Engineer: The target is the AsnC/Lrp transcription regulator ligand binding domain-containing protein from Coxiellaceae: MAWHAFIAIKCNGKLNENHWEQVKQWAEVDKVWSSMGDWDFWMEANDNIKNTSDLEKLVFKLRKEPWVQSTTTYWWKEV

The starting nanobody, numbered sequentially, is: DVQLVESGGGLVQPGGSLRLSCAASESISSSELMAWYRQGPGEQRELVAVIAYDGNSAYADSVKGRFTISRDNAKNMVYLLMSNLRPEDTAVYYCNRVRRDPWGQGTQVTVSS

Backbone model:
């Protein structure tokens, strides 16, 4: 069984390449994605996220960044 | 199991538009993301657009600004509106829940002059 997660991110102020390039370097992150609408970008977690505790730690790490205004997590377990 | 059927592909000139449809046999869980993937000749399948149940969506850089994913939850439909098509968009397009097996047959999109 595998867990899958995407996190949508709203930035304080203007999105810049440094923010998503920073996130792309994280051990837990597979890819970043462009967003349309109310969110600035999404990140896709990789297989280092094995359970909900790992995901909570990643969300907490993200929310500690001063440029992050809010996040929404889309996650599910493959059945 | 949910069955997913792709349609709407065809032959189109560069700069043209197509709208792909994905029909699901039953409701998809609101916790799952739906997606369009594509696979060009000799290439690995790549994810090009995703959409959540609430309508929030995201796109690969290669299609940003040209493709729009949408969904109609009442009809169990997912759509991909492709505009300003380029020859490199030529691929078989697949609809699926993100990171799920198995795959449908897909729908062929060919962009050629």
């Amino acid at each position: 069984m595998a867990w899958h997660a995407f996190i949508a991110i709203k930035c304080n102020g203007k999105l810049n390449e440094n923010h998503w390039e920073q996130v792309k370097q994280w051990a837990e992150v597979d890819k970043v994605w462009s967003s349309m609408g109310d969110w600035d970008f999404w990140m896709e977690a990789n297989d280092n996220i094995k359970n909900t505790s790992d995901l909570e730690k990643l969300v907490f790490k993200l929310r500690k960044e001063p440029w992050v205004q809010s996040t929404t997590t889309y996650w599910w377990k493959e059945v | 199991d949910v069955q997913l059927v792709e349609s709407g592909g065809g032959l189109v000139q560069p700069g043209g538009s197509l709208r792909l449809s994905c029909a699901a046999s039953e409701s998809i869980s609101s916790s799952e993301l739906m997606a369009w993937y594509r696979q060009g000749p000799g290439e690995q399948r790549e994810l090009v657009a995703v959409i959540a149940y609430d309508g929030n969506s995201a796109y690969a850089d290669s299609v940003k600004g040209r493709f729009t994913i949408s969904r109609d939850n009442a009809k169990n439909m997912v759509y991909l509106l492709m505009s300003n098509l380029r020859p490199e968009d030529t691929a078989v397009y697949y609809c699926n829940r993100v990171r799920r097996d198995p795959w449908g047959q897909g729908t062929q999109v060919t962009v050629s002059s």

Analyst: Every structure and outcome here is computed, not measured.

Engineer: The first mutant has serine in place of both Ala58, which rests on target Trp42 from CDR2, and Arg99, which hydrogen-bonds to target His4 from CDR3. Would skipping it mean missing a better binder?

Analyst: No, predicted binding declines, and no reliable pose emerges. Small polar serines may serve these ring contacts poorly, though either substitution could be responsible.

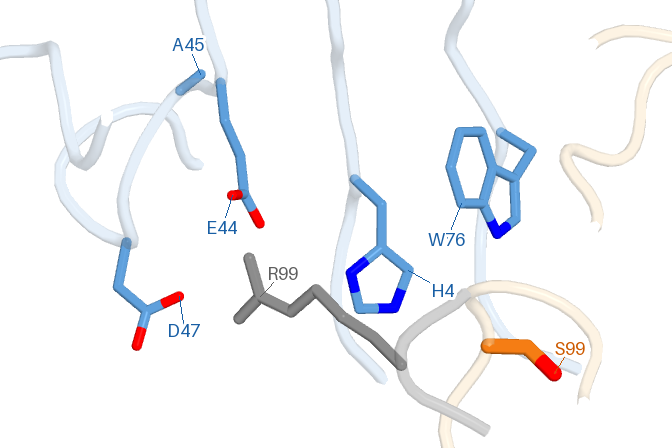
Serine in place of Arg99, overlaid on the earlier pose near target His4, Glu44 and Trp76, with old side chains gray, new orange and target blue. These views use one predicted model apiece and draw its polar contacts as dashes; the discussion ignores those that don't recur across predictions.

Engineer: Val98 in CDR3 lies against target Phe6 and Trp76. Which way would alanine in its place move binding?

Analyst: Downward, in the model, leaving the pose uncertain. Alanine is probably too small to cover those aromatic rings.

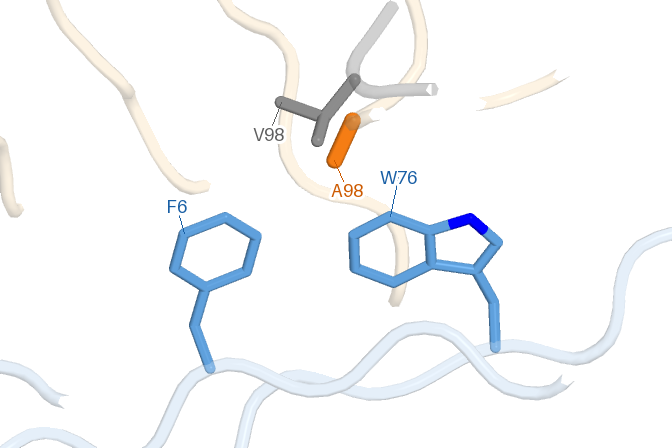
Alanine in place of Val98, beside target Phe6 and Trp76.

Engineer: Leu33 in CDR1 touches target Phe6, Trp42, Tyr74 and Trp76, while Asn56 in CDR2 meets Trp42 and hydrogen-bonds to Tyr74. What happens with isoleucine in place of Leu33 and histidine in place of Asn56?

Analyst: Predicted binding deteriorates, with no dependable pose. Isoleucine's earlier branch could fit the rings badly, or histidine could misplace the hydrogen bond.

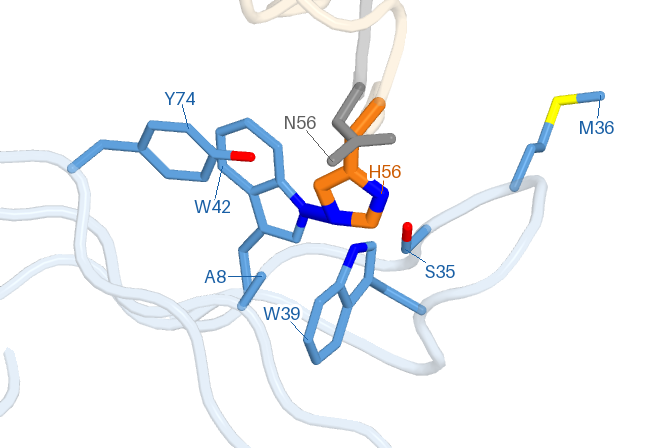
Histidine in place of Asn56, near target Trp39, Trp42 and Tyr74.

Engineer: Neighboring Ser57 makes a backbone hydrogen bond to target Ser35. With isoleucine in place of Asn56 and glycine in place of Ser57, how does the mutant compare with the baseline, our best design so far?

Analyst: It is predicted to bind worse, and its placement is unresolved. Isoleucine cannot form asparagine's side-chain hydrogen bond, but glycine's share is unknown.

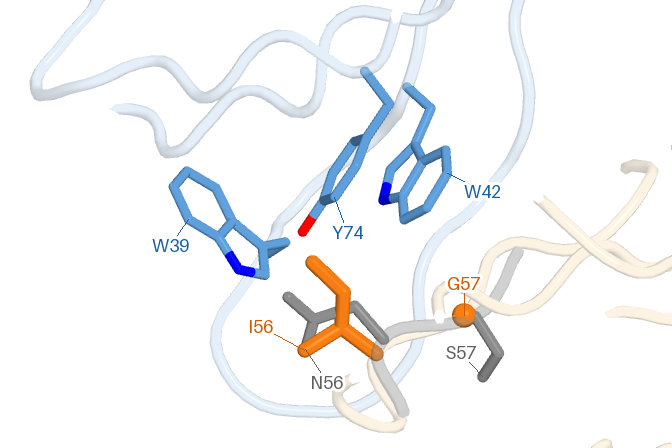
Isoleucine in place of Asn56 and glycine in place of Ser57, near target Trp39, Trp42 and Tyr74.

Engineer: Arg100 in CDR3 only grazes the target's tail, Trp76 to Val79. Do I miss anything by dropping glutamine in its place?

Analyst: No, computed binding is about the same, so the baseline stays. Glutamine brushes the same residues, suggesting the charge contributes little here.

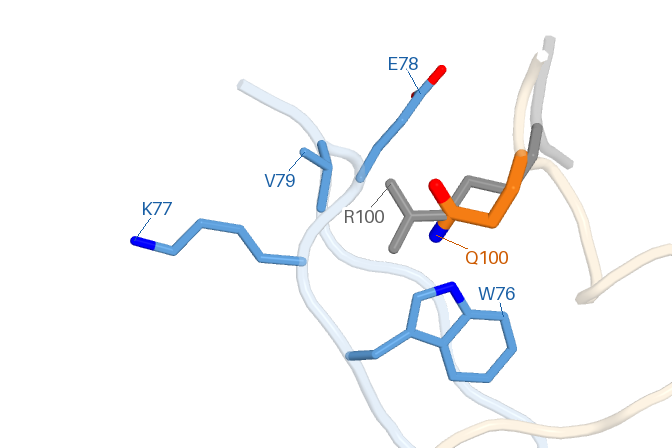
Glutamine in place of Arg100, beside target Trp76 through Val79.

Engineer: Where does binding go with serine in place of Asn56 and leucine in place of Arg99, our hydrogen-bond partners for target Tyr74 and His4?

Analyst: Down, by prediction, without a trustworthy pose. Serine may fall short of its partner, and leucine has no polar tip.

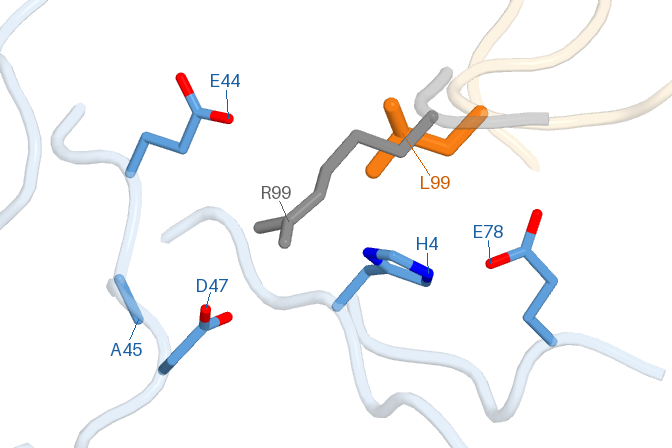
Leucine in place of Arg99, near target His4, Glu44 and Asp47.

Engineer: Tyr59 in CDR2 pairs backbones with target Ser34 and leans on Met36. What happens with isoleucine in place of Tyr59, plus tryptophan in place of Val98, over target Phe6 and Trp76?

Analyst: Predicted binding improves greatly, making this the baseline. Ile59 keeps tyrosine's contacts, while Trp98 spreads across target His4, Ala5 and Phe6, a strand that plausibly suits its broad ring.

CDR2 also rearranges: Asn56 and Ser57 gain hydrogen bonds to the backbone of target Asp38 and Met36, while Asp54 loses its bond to target Tyr74. Neither substitution can take sole credit.

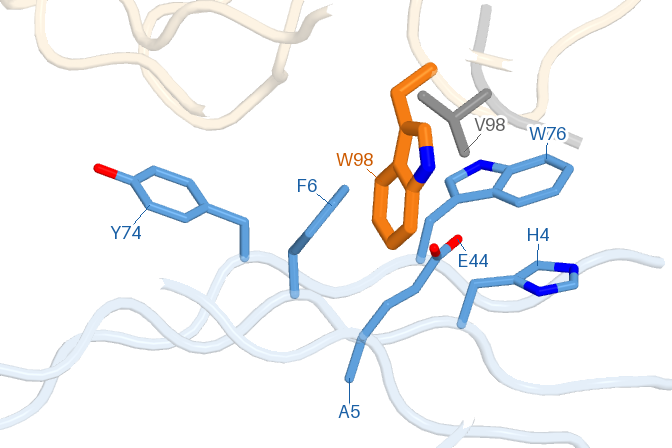
Tryptophan in place of Val98, near target His4, Ala5, Phe6 and Trp76.

Engineer: Arg99 now touches target His4 and Trp76 and forms a salt bridge with Glu44. How does lysine in its place compare?

Analyst: It binds worse in the model, so arginine stays. Lysine retains all those contacts, so they don't explain the decline.

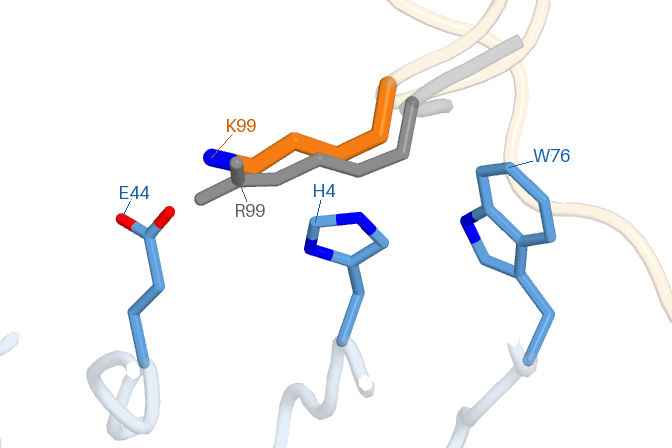
Lysine in place of Arg99, with target His4, Glu44 and Trp76.

Engineer: I'm tempted to drop the mutant pairing lysine in place of Arg99 with glutamate in place of Ala52, a CDR2 residue touching target Tyr74. Would I miss a better binder?

Analyst: Yes, predicted binding is better, and both substitutions join the baseline. Glu52 hydrogen-bonds to target Trp39 and Tyr74 and lies against Trp42, while Lys99 lacks the salt bridge. Since lysine alone hurts, glutamate likely drives the gain, its carboxylate accepting bonds from the rings' polar groups.

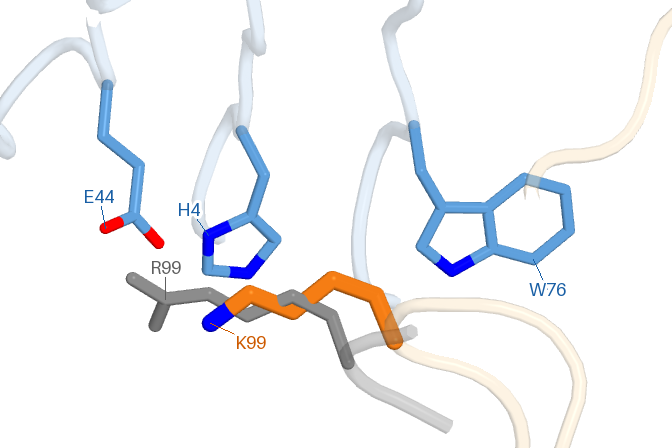
Lysine in place of Arg99 in the double mutant, with target His4, Glu44 and Trp76.

Engineer: Ser57's backbone now bonds to target Ser35, Met36 and Trp42, and Arg100 rests on target Trp76. Which way do glutamine in place of Ser57 and tyrosine in place of Arg100 move binding?

Analyst: Sharply downward, by prediction. Both keep their contacts, but Gln57 now presses on target Met36 and Ile59 loses it. Crowding is possible, though the contacts hardly explain so large a fall.

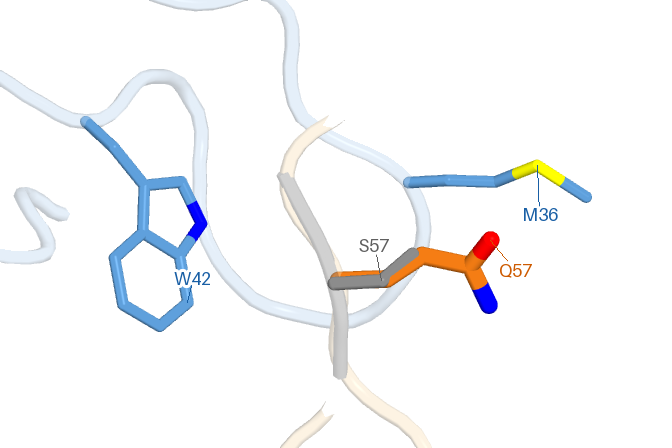
Glutamine in place of Ser57, beside target Met36 and Trp42.

Engineer: What happens with histidine in place of Ser57, at those backbone bonds, and leucine in place of Lys99, which lies against target His4 and Trp76?

Analyst: Modelled binding deteriorates badly, and no convincing pose remains. Histidine may crowd the backbones, while leucine removes a positive charge near target Glu44.

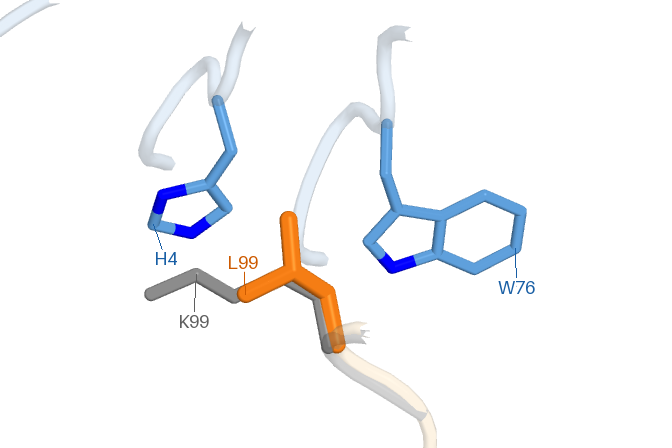
Leucine in place of Lys99, overlaid on the earlier pose with target His4 and Trp76.

Engineer: Ile59 meets target Ser34 and Met36, and Trp98 now spans target His4 to Phe6, Tyr74 and Trp75. How do tyrosine in place of Ile59 and valine in place of Trp98 compare with the baseline?

Analyst: That reversal is predicted to bind far worse. Tyr59 keeps the same contacts, but Val98 reaches only target Trp76. This suggests tryptophan's coverage matters, without isolating it.

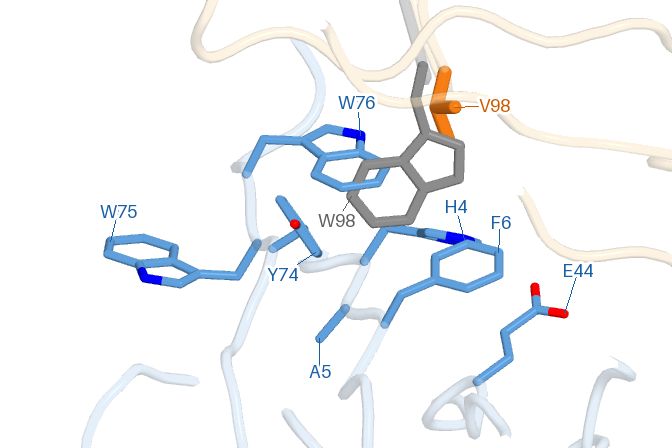
Valine in place of Trp98, near target His4, Phe6, Tyr74 and Trp76.

Engineer: In CDR1, Ser31 skims target Tyr74, and Leu33 sits against target Phe6, Trp42 and Tyr74. Would skipping glutamate in place of Ser31 with tyrosine in place of Leu33 cost me a better binder?

Analyst: No, predicted binding falls steeply, with no settled pose. Tyrosine may be too bulky among those rings, though glutamate could contribute.

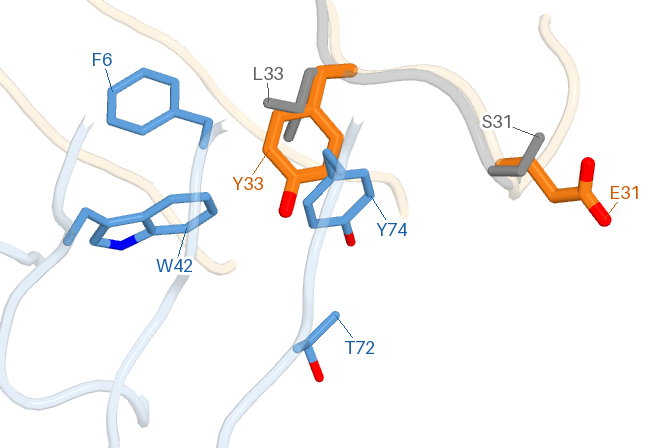
Glutamate in place of Ser31 and tyrosine in place of Leu33, overlaid on the earlier pose near target Phe6, Trp42 and Tyr74.

Engineer: Where does binding go with phenylalanine in place of Leu33, among those rings, and aspartate in place of Ser57, by target Met36?

Analyst: Far down in the model, with the pose in doubt. Phenylalanine may overfill leucine's space, and aspartate could be burying an unpaired charge.

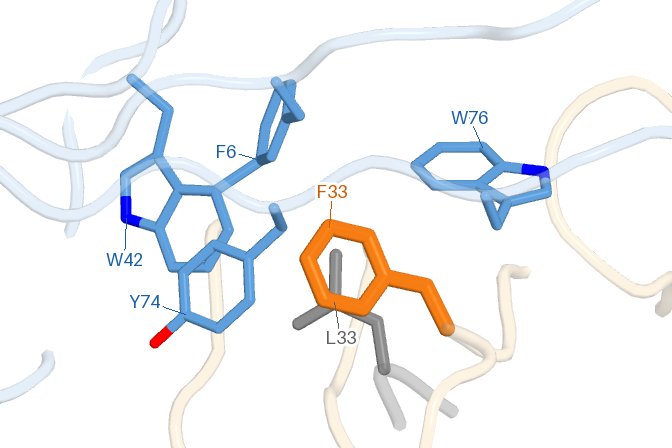
Phenylalanine in place of Leu33, among target Phe6, Trp42, Tyr74 and Trp76.

Engineer: What happens with leucine in place of both Ile59, by target Ser34 and Met36, and Lys99, by target His4 and Trp76?

Analyst: Predicted binding deteriorates severely, without a credible pose. Every mutant carrying Leu99 fares worse, hinting that polarity matters there, but it never appears alone. Isoleucine's early branch may also help keep the backbone extended.

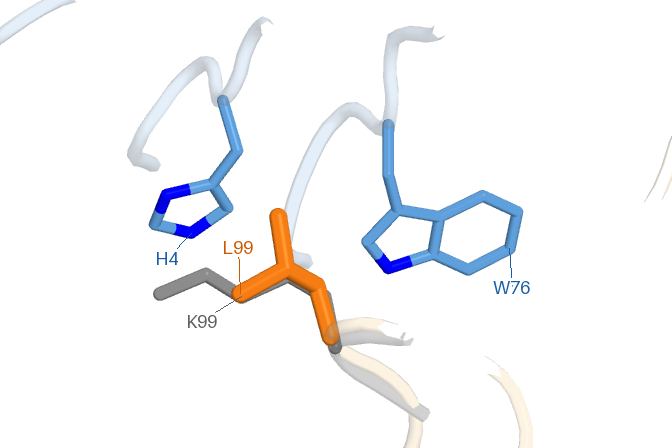
Leucine in place of Lys99, overlaid on the earlier pose beside target His4 and Trp76.

Engineer: How do isoleucine in place of Leu33, at the target's aromatic cluster, and threonine in place of Ser57, at the backbone pairing, compare with the baseline?

Analyst: The mutant is expected to bind far worse and cannot be placed reliably. Both substitutions add branching beside the backbone, which close-fitting sites may not accommodate.

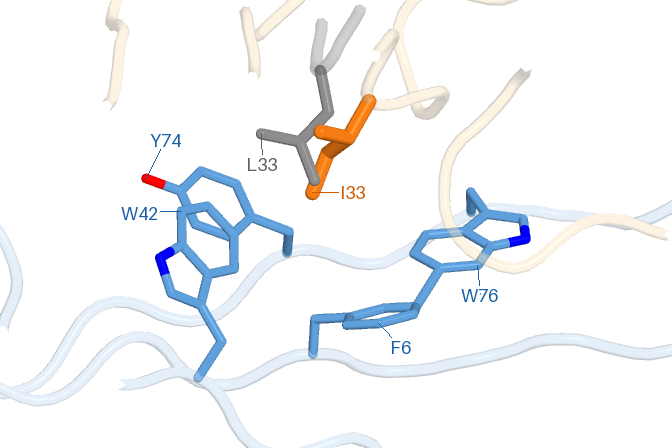
Isoleucine in place of Leu33, among target Phe6, Trp42, Tyr74 and Trp76.

Engineer: I'm tempted to drop glycine alone in place of Ser57, whose backbone bonds to target Ser35, Met36 and Trp42. Would I miss a better binder?

Analyst: Yes, predicted binding improves, and this becomes the baseline. Gly57 keeps the bonds to target Met36 and Trp42 but loses Ser35, and framework Ile69 gains contact with target Met36. Removing the side chain may let the chains settle closer. Glycine's earlier decline comes alongside Ile56, on a different baseline.

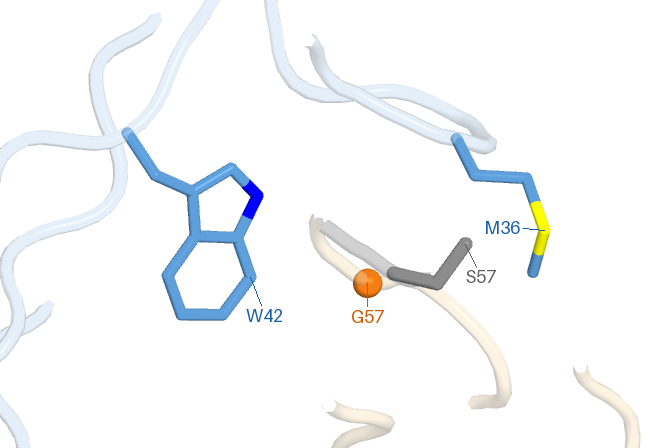
Glycine in place of Ser57, beside target Met36 and Trp42.

Engineer: Asn56 now bonds to target Asp38's backbone and touches Trp39. Which way does binding move with isoleucine in place of Asn56 and phenylalanine in place of Leu33, against target Phe6, Trp42 and Tyr74?

Analyst: Steeply downward, by prediction, with no firm pose. Isoleucine cannot supply that side-chain bond, and phenylalanine may again crowd the rings.

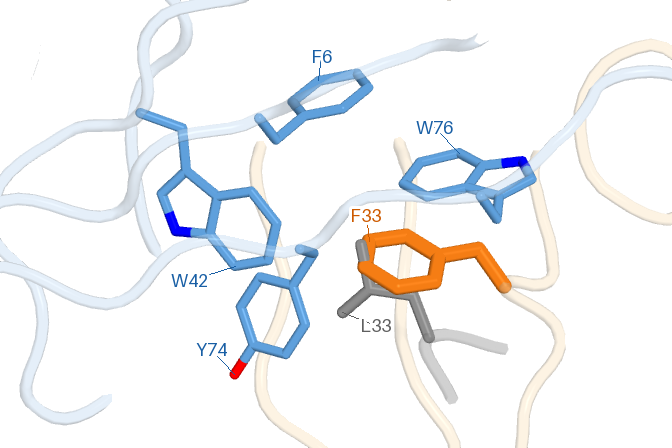
Phenylalanine in place of Leu33, near target Phe6, Trp42, Tyr74 and Trp76.

Engineer: Which design is best overall?

Analyst: The one carrying Glu52, Gly57, Ile59, Trp98 and Lys99, with a confidently modelled interface and far better predicted binding than the start: DVQLVESGGGLVQPGGSLRLSCAASESISSSELMAWYRQGPGEQRELVAVIEYDGNGAIADSVKGRFTISRDNAKNMVYLLMSNLRPEDTAVYYCNRWKRDPWGQGTQVTVSS

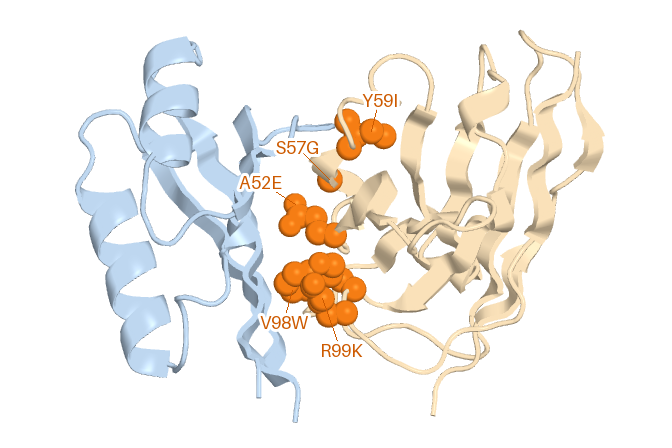
The final complex, with the target pale blue, the binder pale orange and changed side chains as orange spheres.

Engineer: What does this target want from a binder?

Analyst: The predictions favor covering its aromatic face with fitted hydrophobic side chains: leucine at binder position 33 against target Phe6, Trp42 and Tyr74, and tryptophan at 98 across target His4 to Phe6. They favor polar partners alongside, with Glu52 bonding to target Trp39 and Tyr74, and Asn56 to target Asp38. Gly57 and Ile59 pair backbones with target Met36 and Ser34, and position 99 seems to suit a long, positive side chain.

They disfavor shrinking position 98 and, on evidence from double mutants only, aromatic or early-branching residues at 33, anything larger than serine at 57, replacing Asn56, and leucine or serine at 99.